The surface covered by this nanobody comprised one face of a helix, with neighbouring strands and a loop, on a DUF1659 domain-containing protein from Lactobacillaceae. All structures described here, and every gain, loss or lack of change in binding, were computed rather than measured.

Target sequence: MSQKWLKTSVQYLISGEGHSTPIKRNYNTVAQNITDDQLNKFGAAIASLSNDSVNDIFVTTKQEANA

Starting nanobody sequence: EVQLVESGGGLVQPGGSLRLSCAASGRTFSILVMAWYRQAPGKGRELVAGILGGTITAYADSVKGRFTISRDNAKNTLYLQMNSLRPEDTAVYYCVAITLDGVSPSGTHHEFENYWGQGTLVTVSS

Modelled complex:
């Protein structure tokens, strides 16, 4: 039984100078087929804008099953 | 170096649409990520949408379902289609490009460079 994909969301935990604890960055409507390599490249590039690093990446996928 | 020029901003009524463009020139082959940021008066810049490699997109929660980011690699142009605009979307919208100047063999020496456009003002008001 296949479920219908609805969305994938990504949470990056970002650390760096000026953050005593990692901060959270959330992004919705990430492509269904995103790979670990793409997640790391995107996160690292975005974090570089503030001289930060990506600590963790959490991926949540929402699917719809028949009721 | 990469140069970015935004266009397409303006005054629009709530519920309206605008399409922003960002023309990139220079060493565009080295661009890894392009994104749109916005800065409302008195606030910090926030990510609106980003695109990796022309196909992998991500959006802030506040714009989900209303905005669409895309990139035309042949024209070196980034787009942001903005639909169902709201007054809280009022901001200066900046285009940013992030290049990777190669990865060291050790993988620990990343030399990201970033380039920003001058911004284009979007005002959503009745």
């Amino acid at each position: 039984m296949s479920q219908k994909w609805l969305k994938t969301s990504v949470q990056y935990l970002i650390s760096g100078e000026g953050h005593s604890t990692p901060i959270k960055r959330n992004y919705n409507t990430v492509a269904q087929n995103i790979t670990d390599d793409q997640l790391n490249k995107f996160g690292a590039a975005i974090a570089s804008l503030s001289n930060d690093s990506v600590n963790d990446i959490f991926v949540t996928t929402k699917q719809e099953a028949n009721a | 170096e990469v140069q970015l020029v935004e266009s397409g901003g303006g005054l629009v009524q709530p519920g309206g649409s605008l399409r922003l463009s960002c023309a990139a020139s220079g060493r565009t082959f080295s661009i890894l990520v392009m994104a749109w940021y916005r800065q409302a008066p008195g606030k910090g810049r926030e990510l609106v949408a980003g695109i990796l490699g022309g196909t992998i997109t991500a959006y802030a929660d506040s714009v989900k379902g209303r905005f669409t980011i895309s990139r035309d690699n042949a024209k070196n142009t980034l787009y942001l289609q903005m639909n169902s605009l709201r007054p809280e979307d009022t901001a200066v919208y900046y285009c940013v490009a992030i290049t990777l100047d190669g990865v060291s063999p050790s993988g620990t020496h990343h030399e990201f460079e970033n380039y920003w456009g001058q911004g284009t003002l979007v005002t959503v008001s009745s």

Residues were numbered sequentially along each chain, not by an antibody convention. Each step made one substitution in the incumbent, the best design up to that point, and was judged against it.

The first step changed Leu32 to Asn in the binder's CDR1, where the leucine rested against target Lys41. Predicted binding was weaker. No reliable pose emerged, but the shorter, polar asparagine probably covered the lysine's hydrocarbon stem less well.

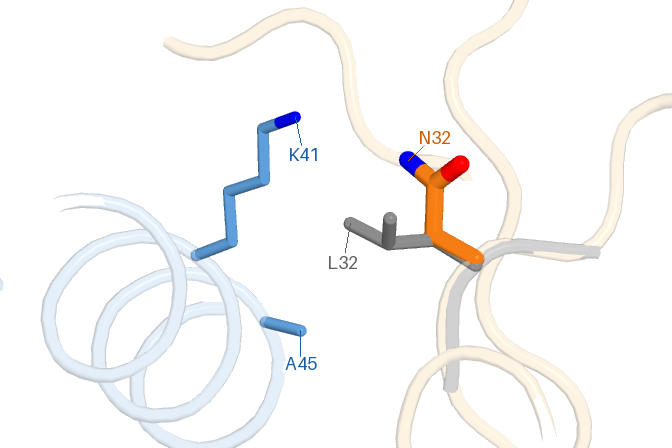
Leu32 to Asn is shown near target Lys41 and Ala45, with the old side chain gray, the new one orange and target residues blue. These views use one predicted model apiece and draw its polar contacts as dashes; the text follows the consensus of the predictions, so the two can differ.

In CDR3, Thr99 to Leu altered a residue with no consistent target contact. Predicted binding strengthened, and this variant became the incumbent. The leucine did not engage the target either, so the contacts did not explain the gain.

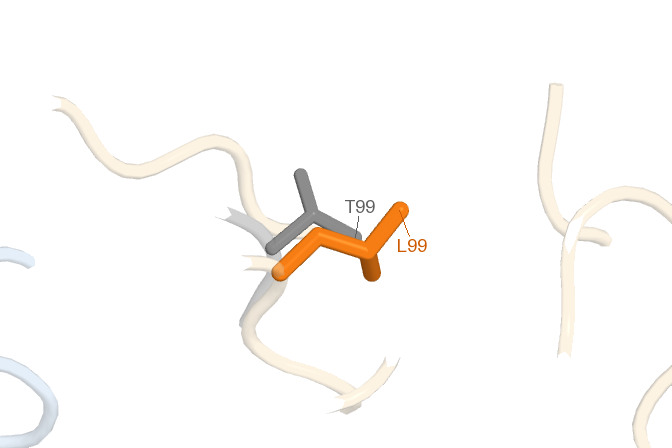
Thr99 to Leu, with no target residue near enough to draw.

Val33 to Ile enlarged a CDR1 side chain that lay against Phe42 and Ala45 of the target helix. The result was weaker predicted binding. Isoleucine retained Phe42 but lost Ala45, and binder Ile98 lost target Ile46, suggesting that the added bulk disturbed a close fit.

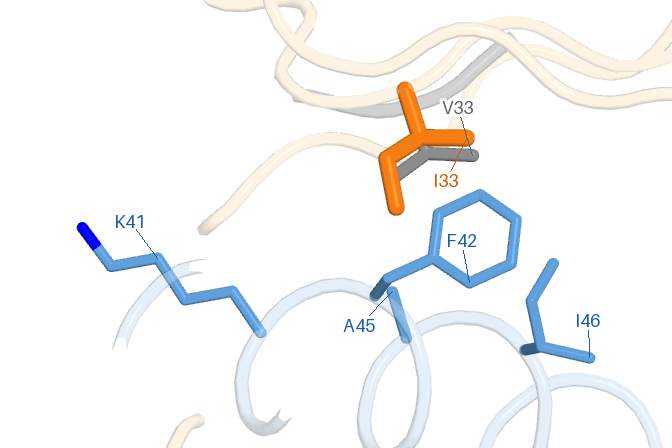
Val33 to Ile beside target Phe42, Ala45 and Ile46.

Ile56 to Glu placed a charge in CDR2, where isoleucine had touched target Ala31, Ile34 and Gln38. Predicted binding was much weaker, and the complex could not be modelled with confidence. A carboxylate would probably have had to shed water against this largely nonpolar patch, with little compensation.

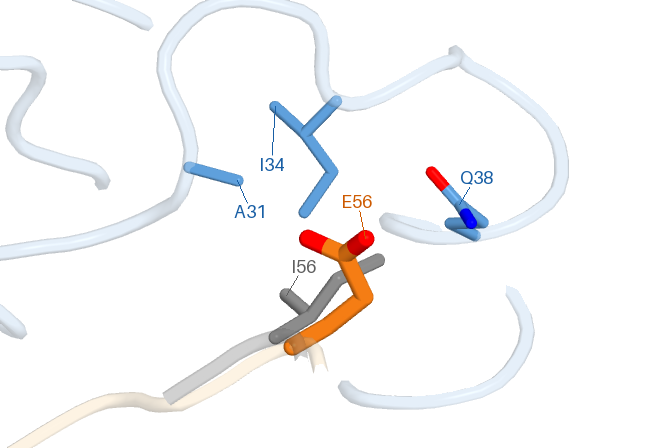
Ile56 to Glu near target Ala31, Ile34 and Gln38.

The next step, Phe112 to Leu, replaced a CDR3 ring lying across target Ala44, Ala45 and Ser48. It weakened predicted binding and left the pose uncertain. These small residues presumably offered a shallow surface that a broad ring covered better than a branched chain.

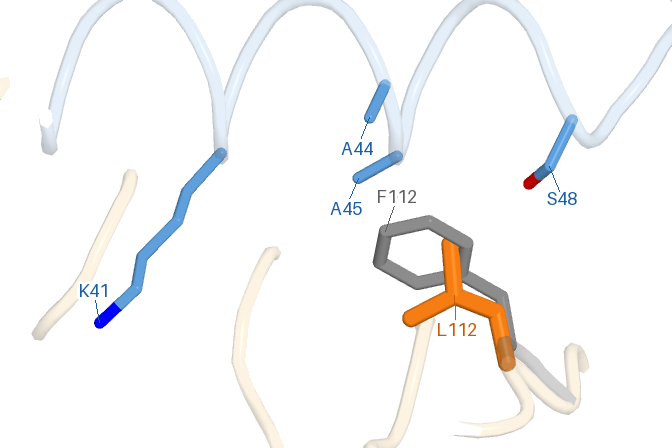
Phe112 to Leu alongside target Ala44, Ala45 and Ser48.

Ala58 to Gln lengthened a CDR2 residue that contacted target Tyr27 and Phe42. Binding was predicted to be weaker. Glutamine kept those contacts, reached target Val30 and hydrogen-bonded to target Tyr12, but the backbone hydrogen bond between binder Thr57 and target Val30 disappeared. The new bond may not have repaid that loss and the cost of placing an amide among hydrophobic groups.

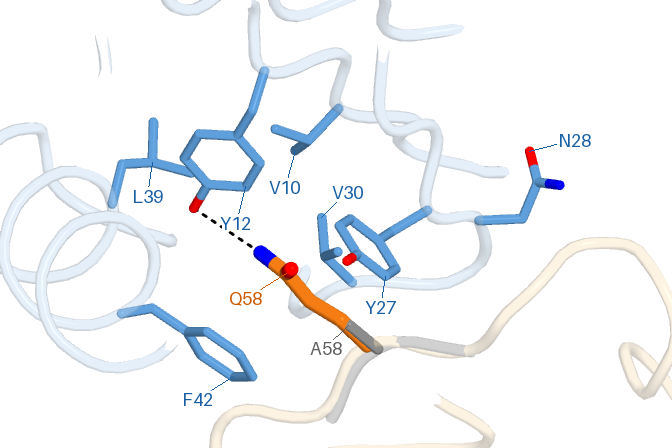
Ala58 to Gln among target Tyr12, Tyr27, Val30 and Phe42.

Also in CDR2, Gly53 to Glu added a side chain where there had been no persistent contact. Predicted binding was stronger, and the substitution joined Leu99 in the incumbent. Glutamate formed a salt bridge with target Lys41, while binder Lys64 no longer lay close to the like-charged target Lys7. Better charge complementarity plausibly contributed, although replacing a flexible glycine might also have steadied the loop.

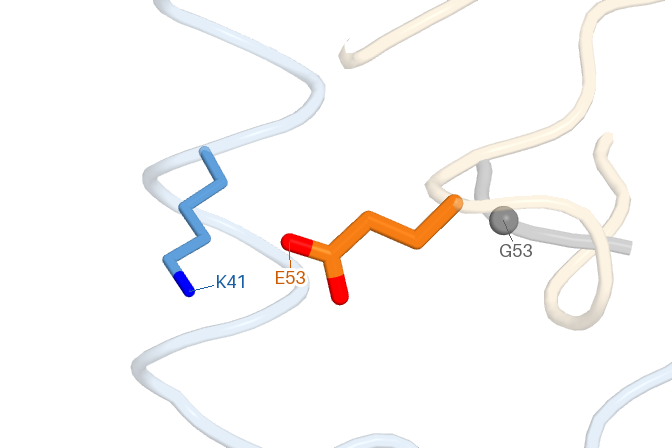
Gly53 to Glu with target Lys41.

Ile98 to Leu moved the branch point of a CDR3 side chain seated on target Ala45, Ile46 and Leu49. This gave weaker predicted binding. Leucine still met Ala45 and Leu49 but missed Ile46, implying that shape mattered here as well as hydrophobicity.

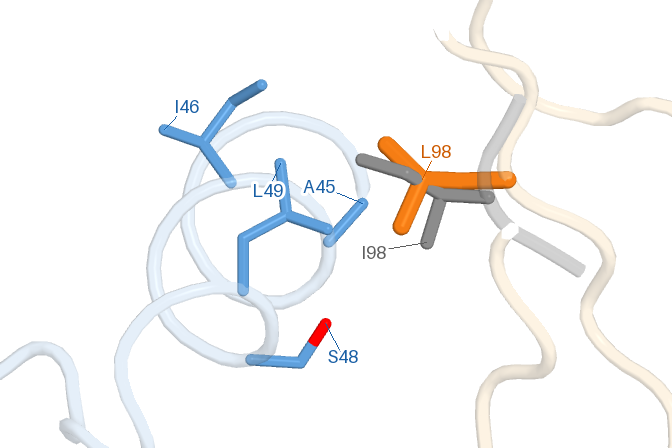
Ile98 to Leu beside target Ala45, Ile46 and Leu49.

Nearby in CDR3, Val96 to Lys exchanged a compact residue touching target Leu49 for a long, charged one. Predicted binding became far weaker. No dependable pose was obtained, but both the length and the charge of lysine seemed ill suited to packing against a leucine.

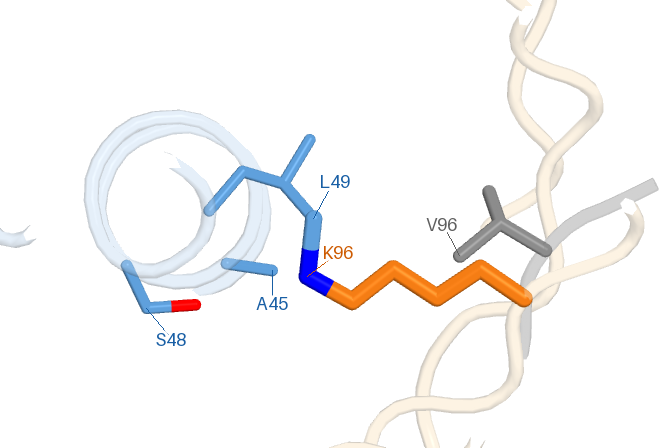
Val96 to Lys near target Ala45, Ser48 and Leu49.

Tyr59 to Thr altered a CDR2 residue that touched target Val30 and shared a backbone hydrogen bond with target Asn28. Predicted binding was essentially unchanged, and the incumbent kept tyrosine. Threonine lost the Val30 contact but preserved the bond, so this position appeared to act mainly through its backbone.

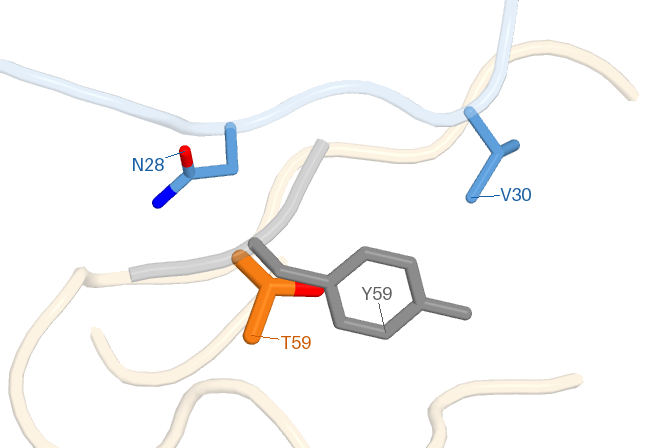
Tyr59 to Thr with target Asn28 and Val30.

Ser104 to Asp introduced a negative charge at a CDR3 position lacking any regular contact with the target. It left predicted binding about the same and was not retained. Aspartate likewise found no partner, consistent with a site outside the interface.

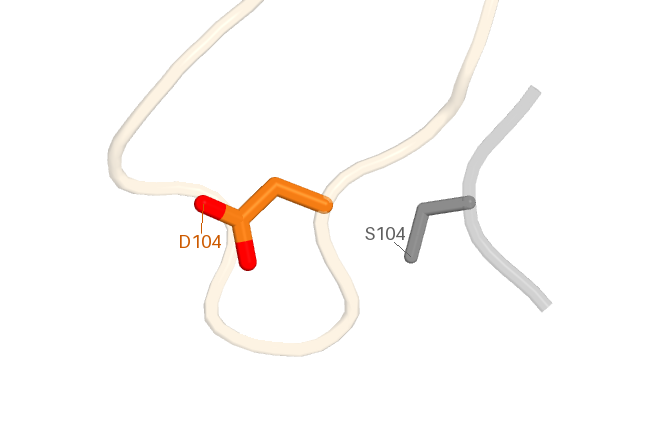
Ser104 to Asp, with the old binder overlaid on the new pose and no target residue close enough to draw.

Glu53 to Asp shortened the CDR2 side chain paired with target Lys41. Predicted binding held level, and glutamate stayed. Aspartate made no lasting contact, and binder Lys64 again approached target Lys7. The salt bridge itself therefore seemed dispensable, and the earlier gain may have reflected a looser electrostatic attraction or the replacement of glycine.

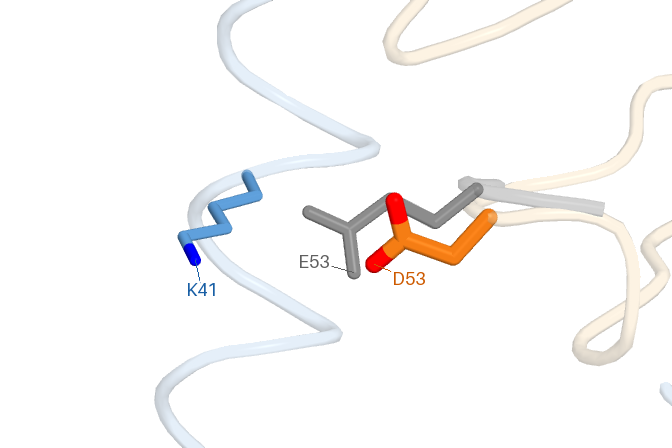
Glu53 to Asp with target Lys41.

Ile56 to Gln put a neutral, polar residue at the CDR2 site facing target Ala31, Ile34 and Gln38. Weaker predicted binding followed. Glutamine kept Ile34 and Gln38 but lost Ala31; elsewhere, binder Tyr59 met target Thr29 and binder Lys64 neared target Lys7. Together with the glutamate variant, this suggested that polarity was costly here and negative charge costlier still.

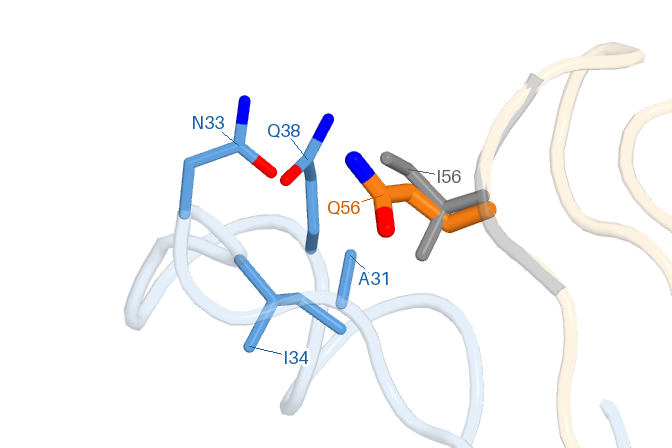
Ile56 to Gln near target Ala31, Ile34 and Gln38.

In CDR3, Ile98 to Asn brought a small amide to the position covering target Ala45, Ile46 and Leu49. Predicted binding weakened sharply, and the nanobody could not be placed reliably. Whereas leucine had changed only the shape, asparagine also removed nonpolar surface, which probably explained the larger penalty.

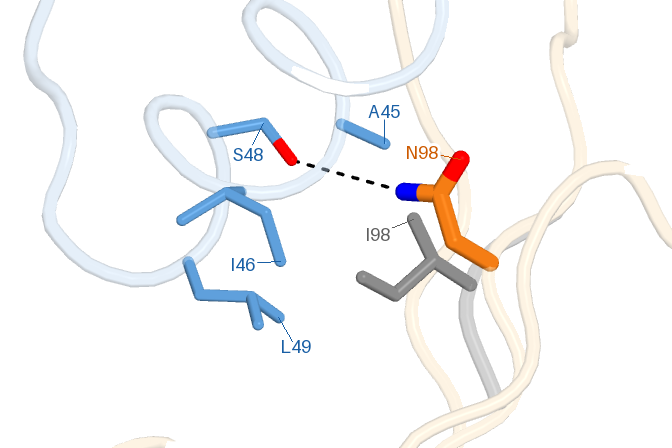
Ile98 to Asn beside target Ala45, Ile46 and Leu49.

Gly50 to Glu gave a side chain to a CDR2 residue that only grazed target Phe42. The variant was predicted to bind much more weakly. Its pose was unresolved, leaving crowding and burial of a charge as plausible causes.

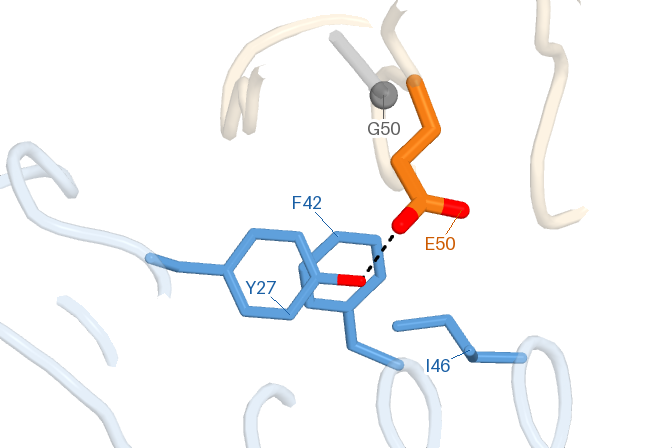
Gly50 to Glu near target Tyr27, Phe42 and Ile46.

Ala58 to Phe installed a ring at a CDR2 position that, in the current incumbent, touched only target Phe42. Predicted binding grew stronger, and Phe58 was carried forward with Glu53 and Leu99. The ring contacted target Tyr27, Ile34 and Phe42, although binder Lys64 returned to the vicinity of target Lys7. It apparently filled a hydrophobic recess that alanine left partly empty and glutamine matched poorly.

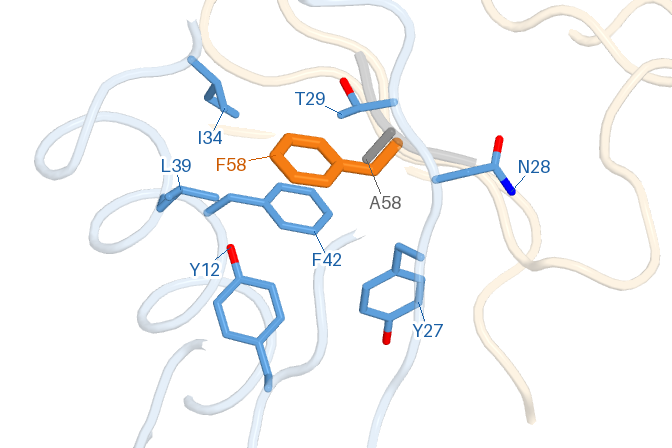
Ala58 to Phe among target Tyr27, Ile34 and Phe42.

Phe58 to Val then traded that ring, with its contacts to target Tyr27, Ile34 and Phe42, for a small branched group. Predicted binding was far weaker. Valine kept Tyr27 and Phe42 but touched target Val30 instead of Ile34. The backbone hydrogen bond of binder Tyr59 shifted from target Asn28 to Thr29, and binder Asp61 replaced Lys64 in packing against Asn28. Hydrophobicity alone thus seemed insufficient, with side-chain size and shape perhaps also influencing how the backbones aligned.

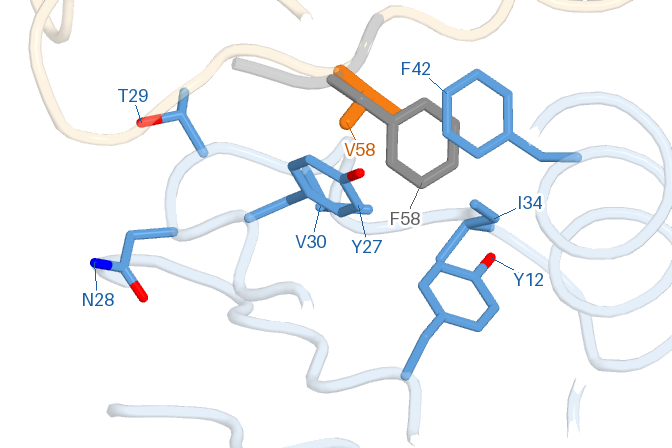
Phe58 to Val among target Tyr27, Val30, Ile34 and Phe42.

Gly50 to Leu introduced a nonpolar side chain where the CDR2 glycine lightly brushed target Phe42. Much weaker predicted binding resulted, with no trustworthy pose. Because charged and hydrophobic replacements both fared badly, lack of room or a backbone requirement for glycine was the likelier explanation.

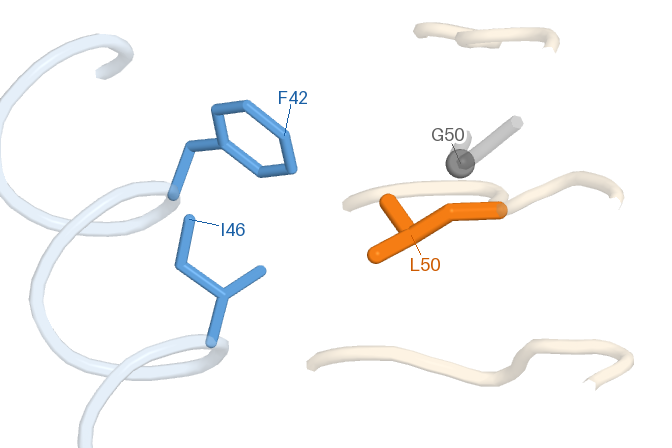
Gly50 to Leu near target Phe42 and Ile46.

Leu52 to Gly removed a CDR2 side chain that leaned on target Gln38 and Phe42. This greatly weakened predicted binding. Glycine scarcely reached Phe42. Binder Glu53 gained a backbone-mediated hydrogen bond with Gln38 but approached the like-charged target Asp37, while binder Phe58 picked up target Leu39. These adjustments apparently could not replace the leucine's cover of the helix.

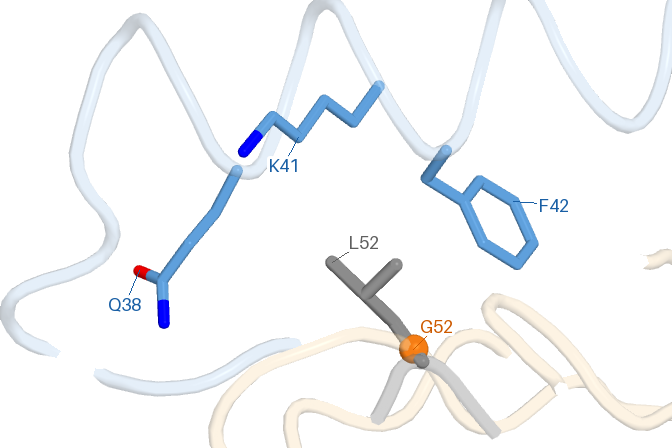
Leu52 to Gly beside target Gln38, Lys41 and Phe42.

The best design of the series combined Gly53 to Glu, Ala58 to Phe and Thr99 to Leu. Its predicted binding was much stronger than that of the start, and its interface was modelled with moderate confidence.

Final nanobody sequence: EVQLVESGGGLVQPGGSLRLSCAASGRTFSILVMAWYRQAPGKGRELVAGILEGTITFYADSVKGRFTISRDNAKNTLYLQMNSLRPEDTAVYYCVAILLDGVSPSGTHHEFENYWGQGTLVTVSS

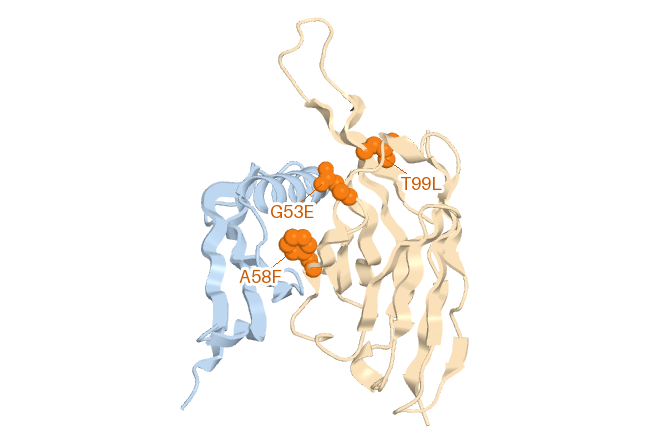
The whole final complex, with the target pale blue, the binder pale orange and side chains that differ from the start as orange spheres.

Overall, the predictions favored closely fitted hydrophobic cover of the target helix and the adjoining Tyr27 and Ile34. On the binder, this meant an aromatic ring at 58, aliphatic side chains at 32, 52 and 56, valine at 33 and 96, isoleucine at 98 and phenylalanine at 112. Framework Tyr37, Leu47 and Trp116 and CDR3 Asn114 added packing but were not varied. At the margins, the predictions favored an acidic residue at binder position 53, near target Lys41, and tolerated a change at 59 that preserved backbone pairing with target Asn28. They also preferred leucine at 99, for no evident interfacial reason. They disfavored polar or charged groups at the binder's hydrophobic positions, trimming its side chains at 52, 58 or 112, and adding bulk at 33 or at Gly50.